# Mutating a minibinder against a phage tail terminator-like protein

The target was a phage tail terminator-like protein from Sneathiella, possibly a single domain of it: MSYRRIRAALDQSLQDFSGPEIVFPSTAYKPAHGQDYIEVDFNPGTAKSVFLGPSVDREYRGELLLSIRARTVYAAIEIADQLRAHFAPGTVLAFEGLKVTVENSRLGKNRGGVKFVALPLSVNWRSYF

The starting design was an 80-residue minibinder: SPFPPQRPFFQELQAFRRKKRQGELTPAEARAIGRRDDREMRAALRRLKGRDPVEYALLRRLRRLMRRMVAEFLAEQAAQ

Computed backbone of the complex, before any changes:
């Protein structure tokens, strides 16, 4: 299933990221109190047909949501900058014959408190298959 | 979520990176972690082969990455 390959391409890329720990929401693992970390959620969007000639591909779009948890807003912004550089627009992630292209990213507003920030970064991706 | 979220070996890789960053990792610990994780990943790869090519390919790459990280750490330590 190509959504599984899309997820795997994104996970492979996250494996290469050497910043704060990355946590998937459904795991029992919890970082130590006061540690900076990134929660990851995979949000596939809708597919549509892209038909420009005799062959037909489907365009798949979606979001890799990176919720940056940090002790300060400044630390969260630094992590966001590292993630934006890692997922720069136009980045192509290849996995088992599938390509996932990073389209852009968007930094949202802090959703945490003063003592522990929760800064969302949406990495928008696309793939054709 | 329709996709399996578990990545236990990914968490092991990140724990290794954290210990290295914090100066809490010795060569003996790195070897022990590397041997344990490699043994467990090999067992998981045997179960995945021919059954789940996506998870198989991802775990194979993770195993190579972990082995490289352990080797690089040990080489750095030997050069000091």

The site combined a helical stretch of the target, from Arg4 to Asp16, with the loop that followed it and a patch at Phe95 and Glu96. The binder covered it mainly with its first and third helices. Nothing was tested at the bench; all structures and effects on binding came from a model. Each mutant was built on the current lead, initially the starting design, and compared with it.

## p.Gln14Trp + p.Leu62His

Predicted affinity was lower for this mutant. In the binder's first helix, Trp14 still lay against the target's Glu21 and Ile22, but lacked the glutamine's hydrogen bond to the Ile22 backbone. In the third, His62 lost the leucine's contact with target Gln15. Either loss could have mattered.

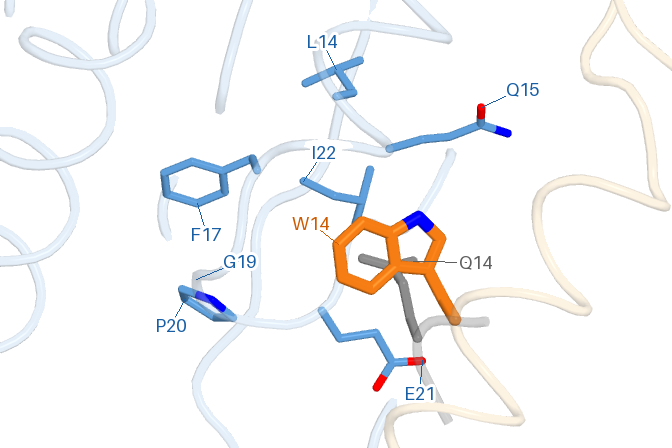
The p.Gln14Trp mutation near target Glu21 and Ile22, with the old side chain gray, the new one orange and target residues blue. Each close-up shows one of several predicted models, with close polar atoms joined by dashes; the description keeps to bonds found in a majority of the models.

## p.Arg21Ser + p.Asp52Ala

This pair reduced predicted affinity. Binder Arg21 had only grazed the target, whereas Asp52, in a binder loop, had formed a salt bridge with target Arg4. Neither replacement held a contact. Losing that charge pair seemed the likelier cause, though it was not tested alone.

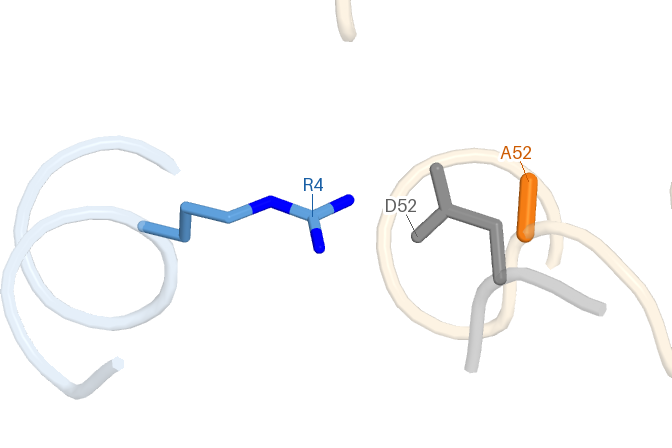
The p.Asp52Ala mutation beside target Arg4.

## p.Pro4His + p.Gln11Gly

Predicted affinity fell sharply. Near the binder's N-terminus, histidine was as peripheral as proline had been. In the first helix, Gln11 had hydrogen-bonded to the backbone of target Ile22 and rested against Tyr29; glycine, with no side chain, did neither.

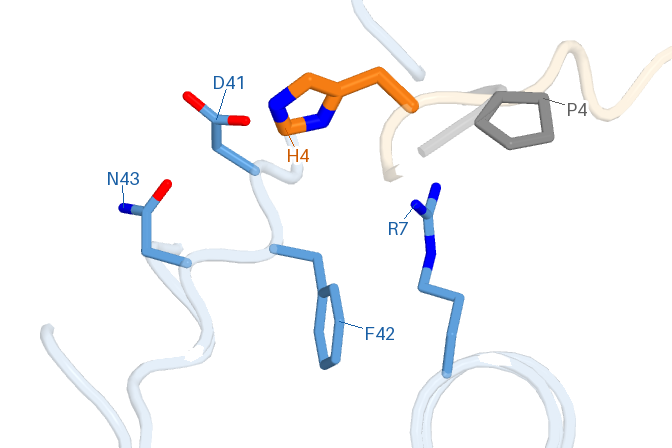
The p.Pro4His mutation near target Arg7 and Phe42, with the old binder overlaid on the new pose.

## p.Arg7Lys + p.Arg61Gln

The model gave this mutant lower affinity. Lys7 in the binder's first helix kept its charge and its contact with target Phe24, but missed the salt bridge to Asp11. Gln61 in the third helix exchanged a salt bridge with target Asp16 for hydrogen bonds to Gln12 and Gln15. Those neutral bonds may not have made up for two lost charge pairs.

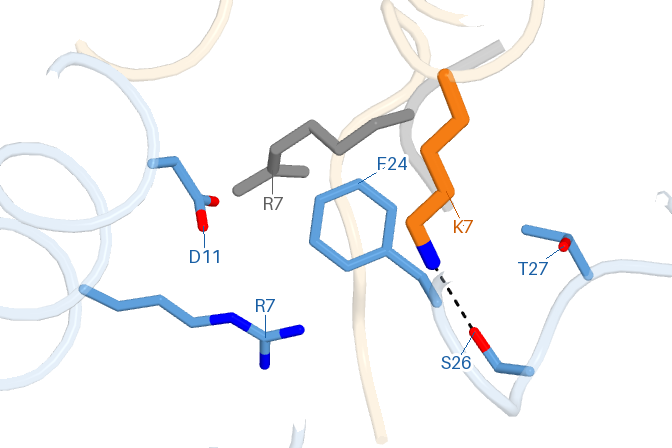
The p.Arg7Lys mutation among target Arg7, Asp11 and Phe24.

## p.Gln11Gly

Alone, this mutation lowered predicted affinity. The contacts with target Ile22 and Tyr29 vanished, the pose shifted, and binder Arg61 swapped target Asp16 for Glu96. Gln11 probably helped hold the binder in register, and glycine also tends to destabilize helices. The drop was smaller than with p.Pro4His included, suggesting that the histidine had added a cost.

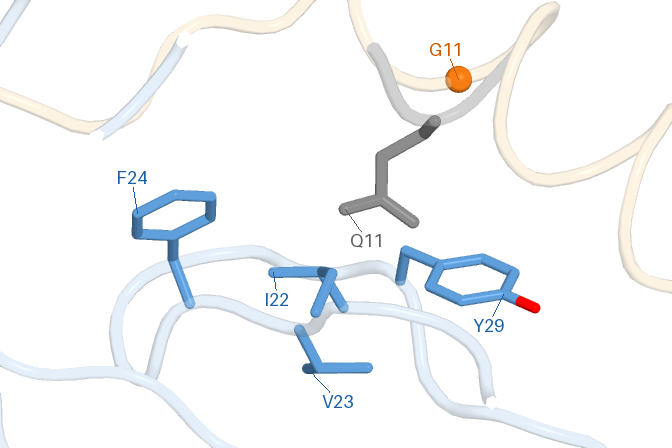
The p.Gln11Gly mutation facing target Ile22 and Tyr29.

## p.Gln11Trp + p.Leu65Met

Affinity was predicted to be lower. Binder Trp11 reached target Tyr29 but made no hydrogen bond to Ile22, while Met65 in the third helix preserved the contact with target Gln15. Binder Arg61 again left target Asp16. Bulk at position 11 appeared a poor substitute for a well-placed amide.

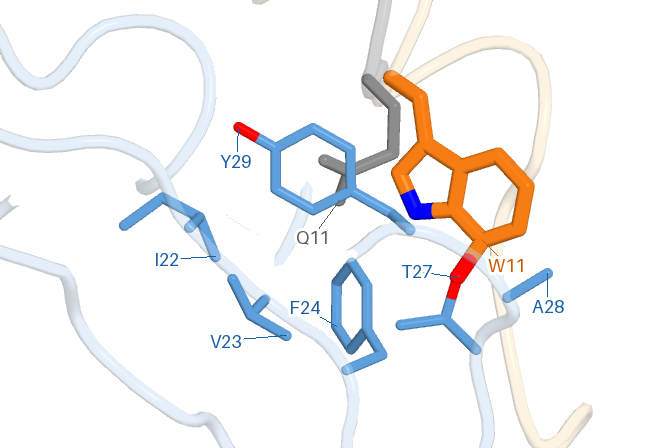
The p.Gln11Trp mutation near target Ile22, Phe24 and Tyr29.

## p.Phe10Arg + p.Leu58Phe

Predicted affinity was far lower, and the model could not place the binder reliably. Binder Phe10 had nestled among target Leu14, Gln15, Ile22 and Phe24, and Leu58 against Ala8, Gln12 and Phe95. A charge in the first, largely nonpolar patch or a bulky ring in the second could each have been disruptive.

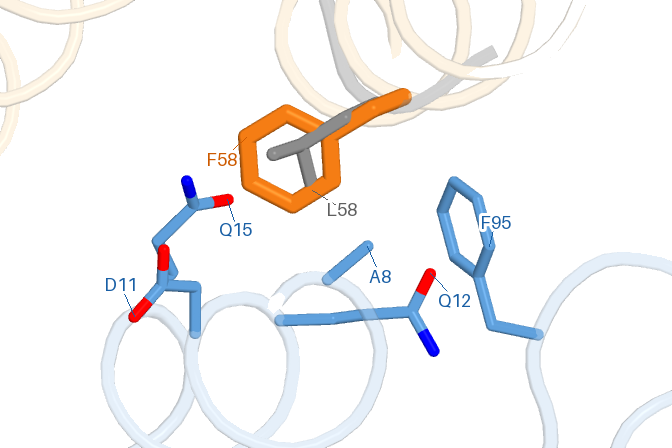
The p.Leu58Phe mutation near target Ala8, Gln12 and Phe95.

## p.Arg18Met + p.Leu62Met

A large fall in predicted affinity followed. Binder Arg18, in the first helix, had paired with target Glu21, a salt bridge methionine cannot make, and Leu62 had touched target Gln15. With no dependable pose, the new contacts could not be read.

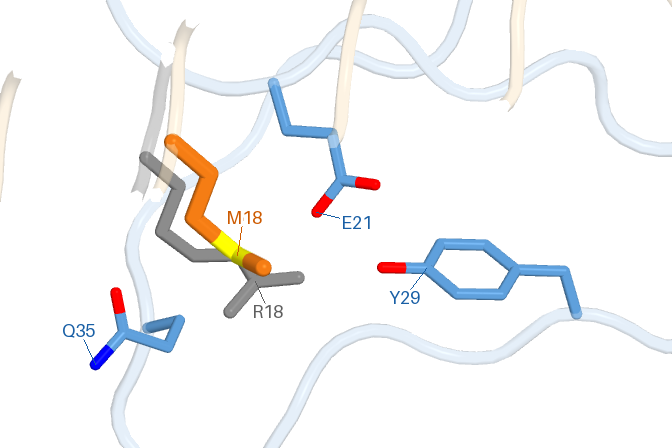
The p.Arg18Met mutation near target Glu21, Tyr29 and Gln35.

## p.Gln11Met + p.Leu62Glu

This combination had much lower predicted affinity and an uncertain binding mode. Methionine removed the binder amide that had bonded to target Ile22, and glutamate put a charge where leucine had met target Gln15. Their separate effects remained unknown.

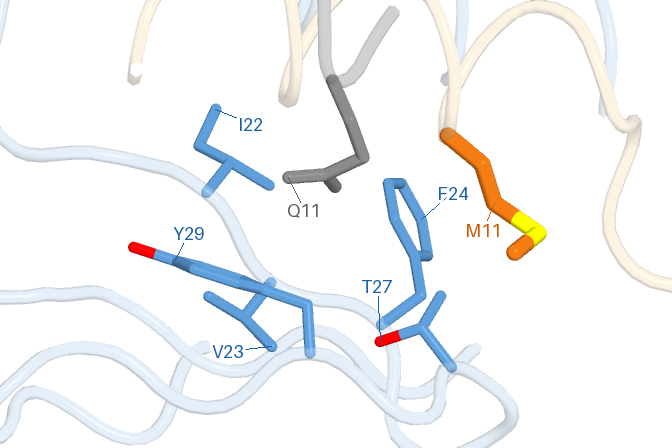
The p.Gln11Met mutation beside target Ile22 and Tyr29.

## p.Ser1Asp

Predicted affinity was higher, and this mutant became the current lead. Neither serine nor aspartate at the binder's N-terminus held a lasting contact with the target, so direct contacts did not explain the gain.

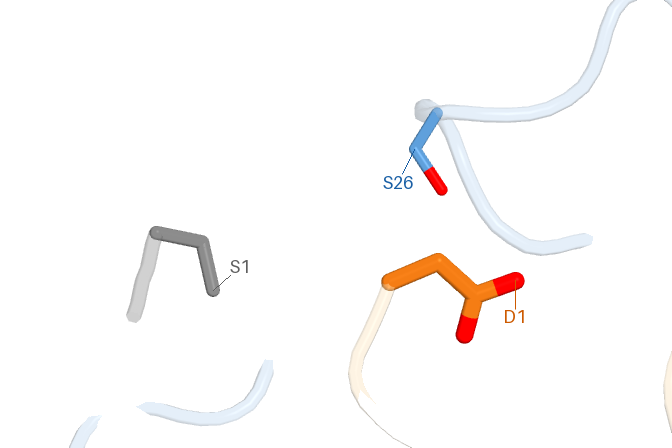
The p.Ser1Asp mutation and target Ser26, with the old binder overlaid on the new pose.

## p.Val54Ile + p.Ala57Pro

Together these raised predicted affinity, and both joined Asp1 in the current lead. Early in the binder's third helix, Val54 had been touching target Arg5 and Phe95; the larger isoleucine reached Arg4 as well. Pro57 kept alanine's contact with target Glu96 but not with Phe95. Fuller packing or a more rigid helix start might have helped, but neither mutation was tried separately.

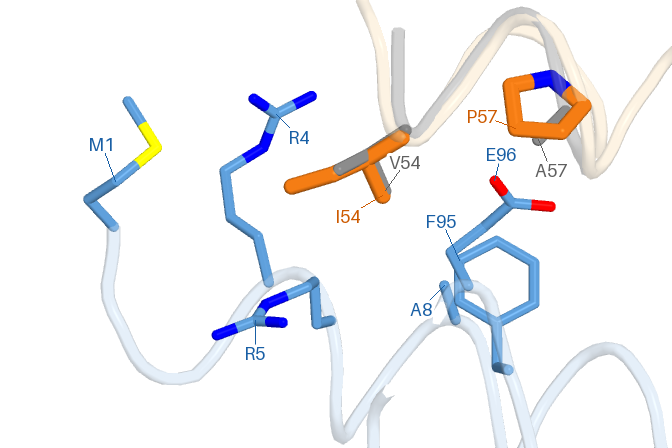
The p.Val54Ile and p.Ala57Pro mutations near target Arg4, Arg5, Phe95 and Glu96.

## p.Phe10His + p.Gln11Gly

Modelled affinity dropped steeply. Neither new residue engaged the target, so the binder lost both its aromatic packing around Leu14, Ile22 and Phe24 and its bond to the Ile22 backbone. The hydrogen bonds that binder Gln6 made to target Asp11 and Gln15 in the current lead also disappeared. Histidine may have been too polar for this patch, although the glycine could have accounted for the drop.

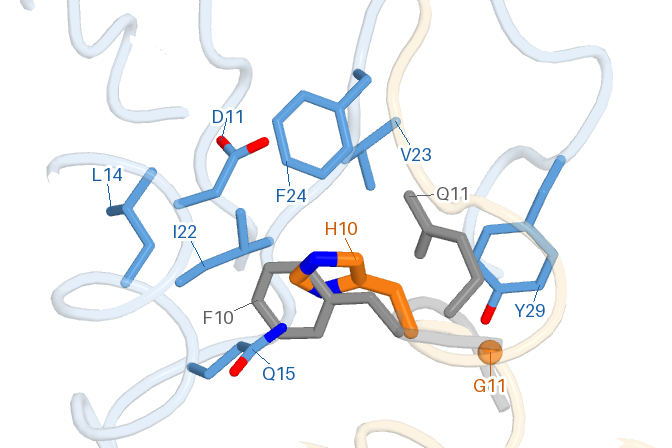
The p.Phe10His and p.Gln11Gly mutations facing target Leu14, Ile22, Phe24 and Tyr29.

## p.Arg7Tyr + p.Gln14Glu

This mutant came out far lower in predicted affinity, without a convincing pose. Tyrosine could not replace binder Arg7's salt bridge to target Asp11, and Glu14 placed a negative charge where glutamine had met target Glu21. Lost attraction and added repulsion were both plausible causes.

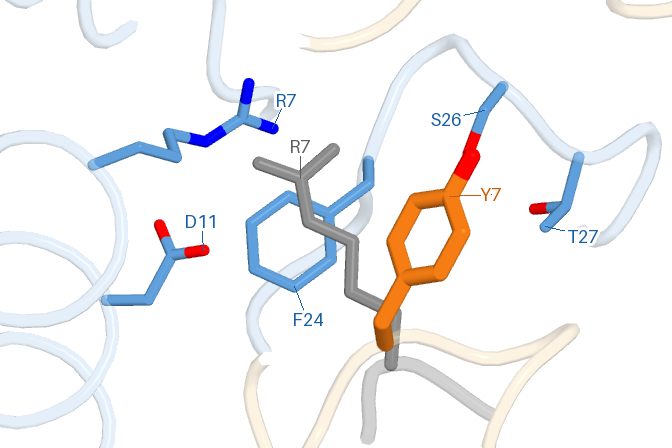
The p.Arg7Tyr mutation near target Arg7, Asp11 and Phe24.

## p.Glu12Gln

Predicted affinity was essentially unchanged, and the current lead stayed. Position 12 in the binder's first helix made no stable target contact with either residue, which probably explained why its charge mattered little.

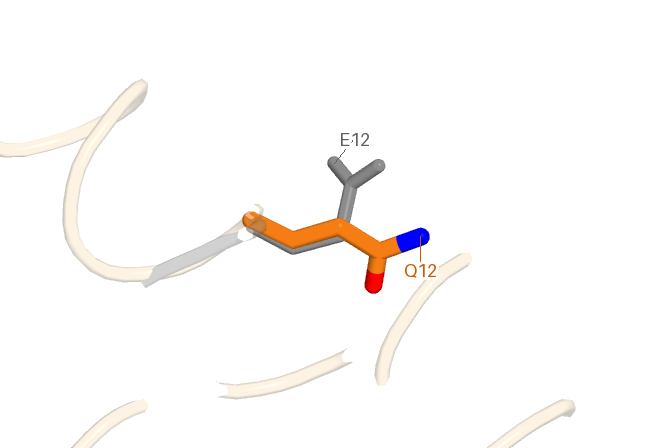
The p.Glu12Gln mutation, with no target residue close enough to draw.

## p.Gln11Gly, in the Asp1, Ile54 and Pro57 background

Here predicted affinity was much lower. Besides the contacts with target Ile22 and Tyr29, the binder lost Gln6's hydrogen bonds to target Asp11 and Gln15. That knock-on loss might explain why glycine cost more than it had in the starting design.

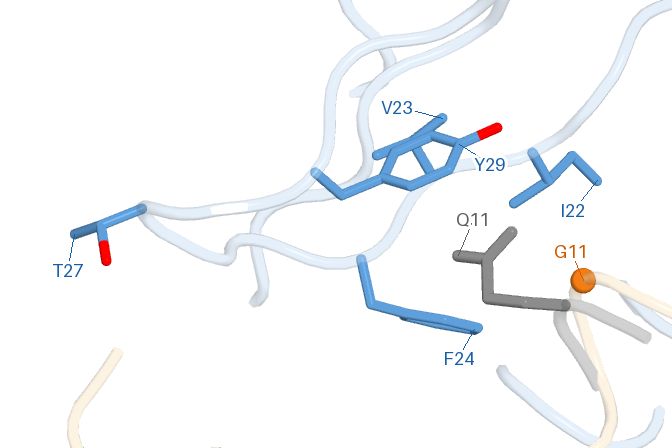
The p.Gln11Gly mutation near target Ile22, Phe24 and Tyr29.

## p.Arg7Asp

The charge reversal cut predicted affinity drastically and left no trustworthy pose. Binder Arg7 had paired with target Asp11 and leaned on Phe24, despite lying near the target's own Arg7. Aspartate was shorter and would be expected to repel Asp11, suggesting that this acidic partner mattered more than the neighbouring positive charge.

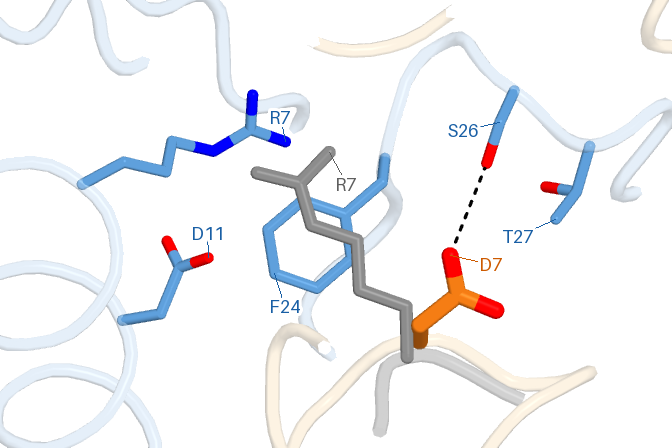
The p.Arg7Asp mutation among target Arg7, Asp11 and Phe24.

## p.Gln6Met + p.Leu62Ile

Lower affinity was predicted for this pair. Met6 in the binder's first helix touched target Asp11 but gave up glutamine's hydrogen bonds to Asp11 and Gln15, and binder Arg7 lost its salt bridge too. Ile62 retained the contact with target Gln15, so the disrupted polar network was the more apparent suspect.

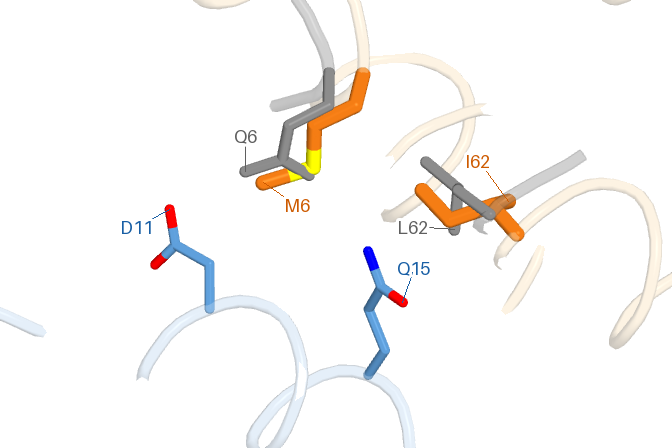
The p.Gln6Met and p.Leu62Ile mutations near target Asp11 and Gln15.

## p.Phe10Met + p.Gln11Asn

Predicted affinity declined by a wide margin. Binder Met10 contacted target Asp11, Gln15 and Phe24, but no longer Leu14 or Ile22. The shorter Asn11 bonded to the backbone of target Phe24 instead of Ile22, and binder Gln6 lost its hydrogen bonds. Similar chemistry apparently could not replace the original shapes and reach.

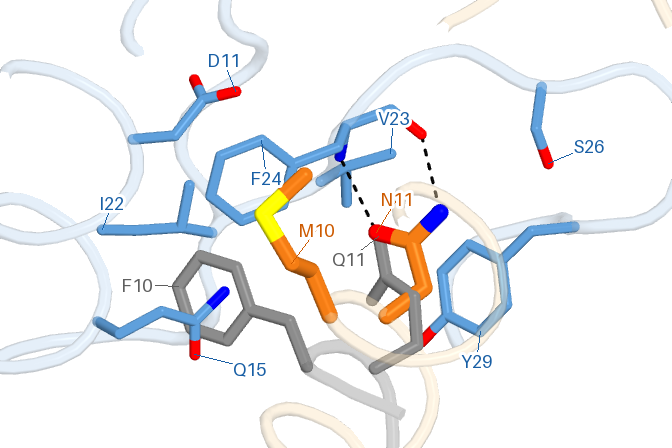
The p.Phe10Met and p.Gln11Asn mutations near target Gln15, Ile22, Phe24 and Tyr29.

## p.Arg61Met

This mutation left predicted affinity lower. Binder Met61 still lay against target Gln12 but lost the hydrogen bond to Gln15 and the salt bridge to Asp16, while Ile54 slipped off target Phe95. As the earlier glutamine had hinted, arginine's charged tip seemed to matter here.

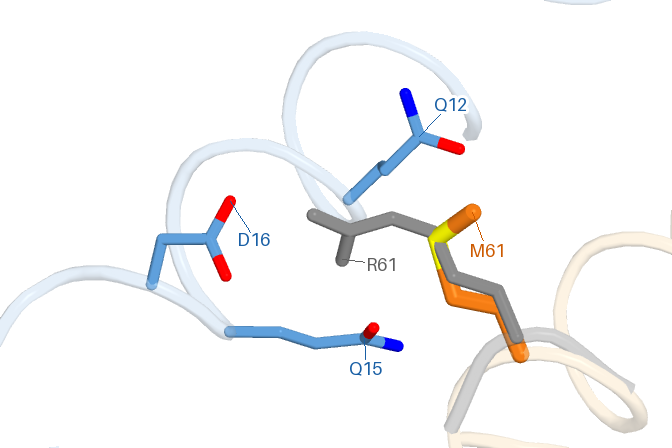
The p.Arg61Met mutation beside target Gln12, Gln15 and Asp16.

## The final design

The best design carried p.Ser1Asp + p.Val54Ile + p.Ala57Pro, with a confidently modelled interface and far higher predicted affinity than the start.

Its sequence was: DPFPPQRPFFQELQAFRRKKRQGELTPAEARAIGRRDDREMRAALRRLKGRDPIEYPLLRRLRRLMRRMVAEFLAEQAAQ

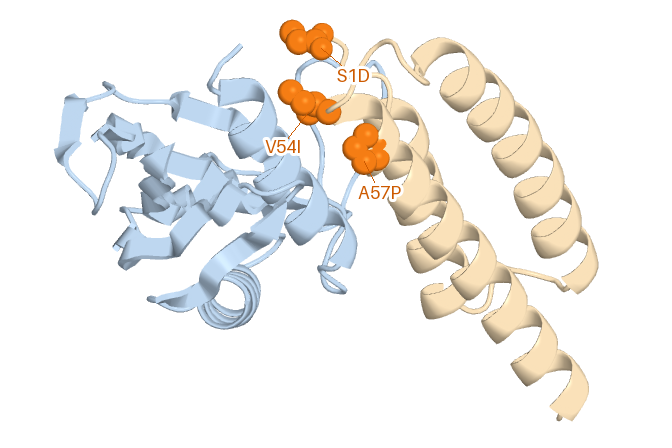
The final complex, with the target pale blue, the binder pale orange and the side chains changed from the start as orange spheres.

## What this target wants from a binder

On the binder's first helix, the predictions favored Phe10 against the target's nonpolar Leu14, Ile22 and Phe24, and Gln11 reaching the Ile22 backbone. They also favored arginines facing the target's acids: binder Arg7 at Asp11 and, on the third helix, Arg61 at Asp16. Single mutations backed positions 7, 11 and 61 most directly.

Evidence from paired mutations supported keeping binder Gln6 and Gln14, the salt bridges from Arg18 to target Glu21 and from Asp52 to target Arg4, and the leucines at 58 and 62. Ile54 and Pro57 were favored together near target Phe95 and Glu96, and Asp1 was favored for reasons the contacts did not reveal.

The changes to avoid, by these predictions, were removing or reversing the interface charges, putting polar residues at binder position 10, and shortening Gln11 or trading its amide for nonpolar bulk.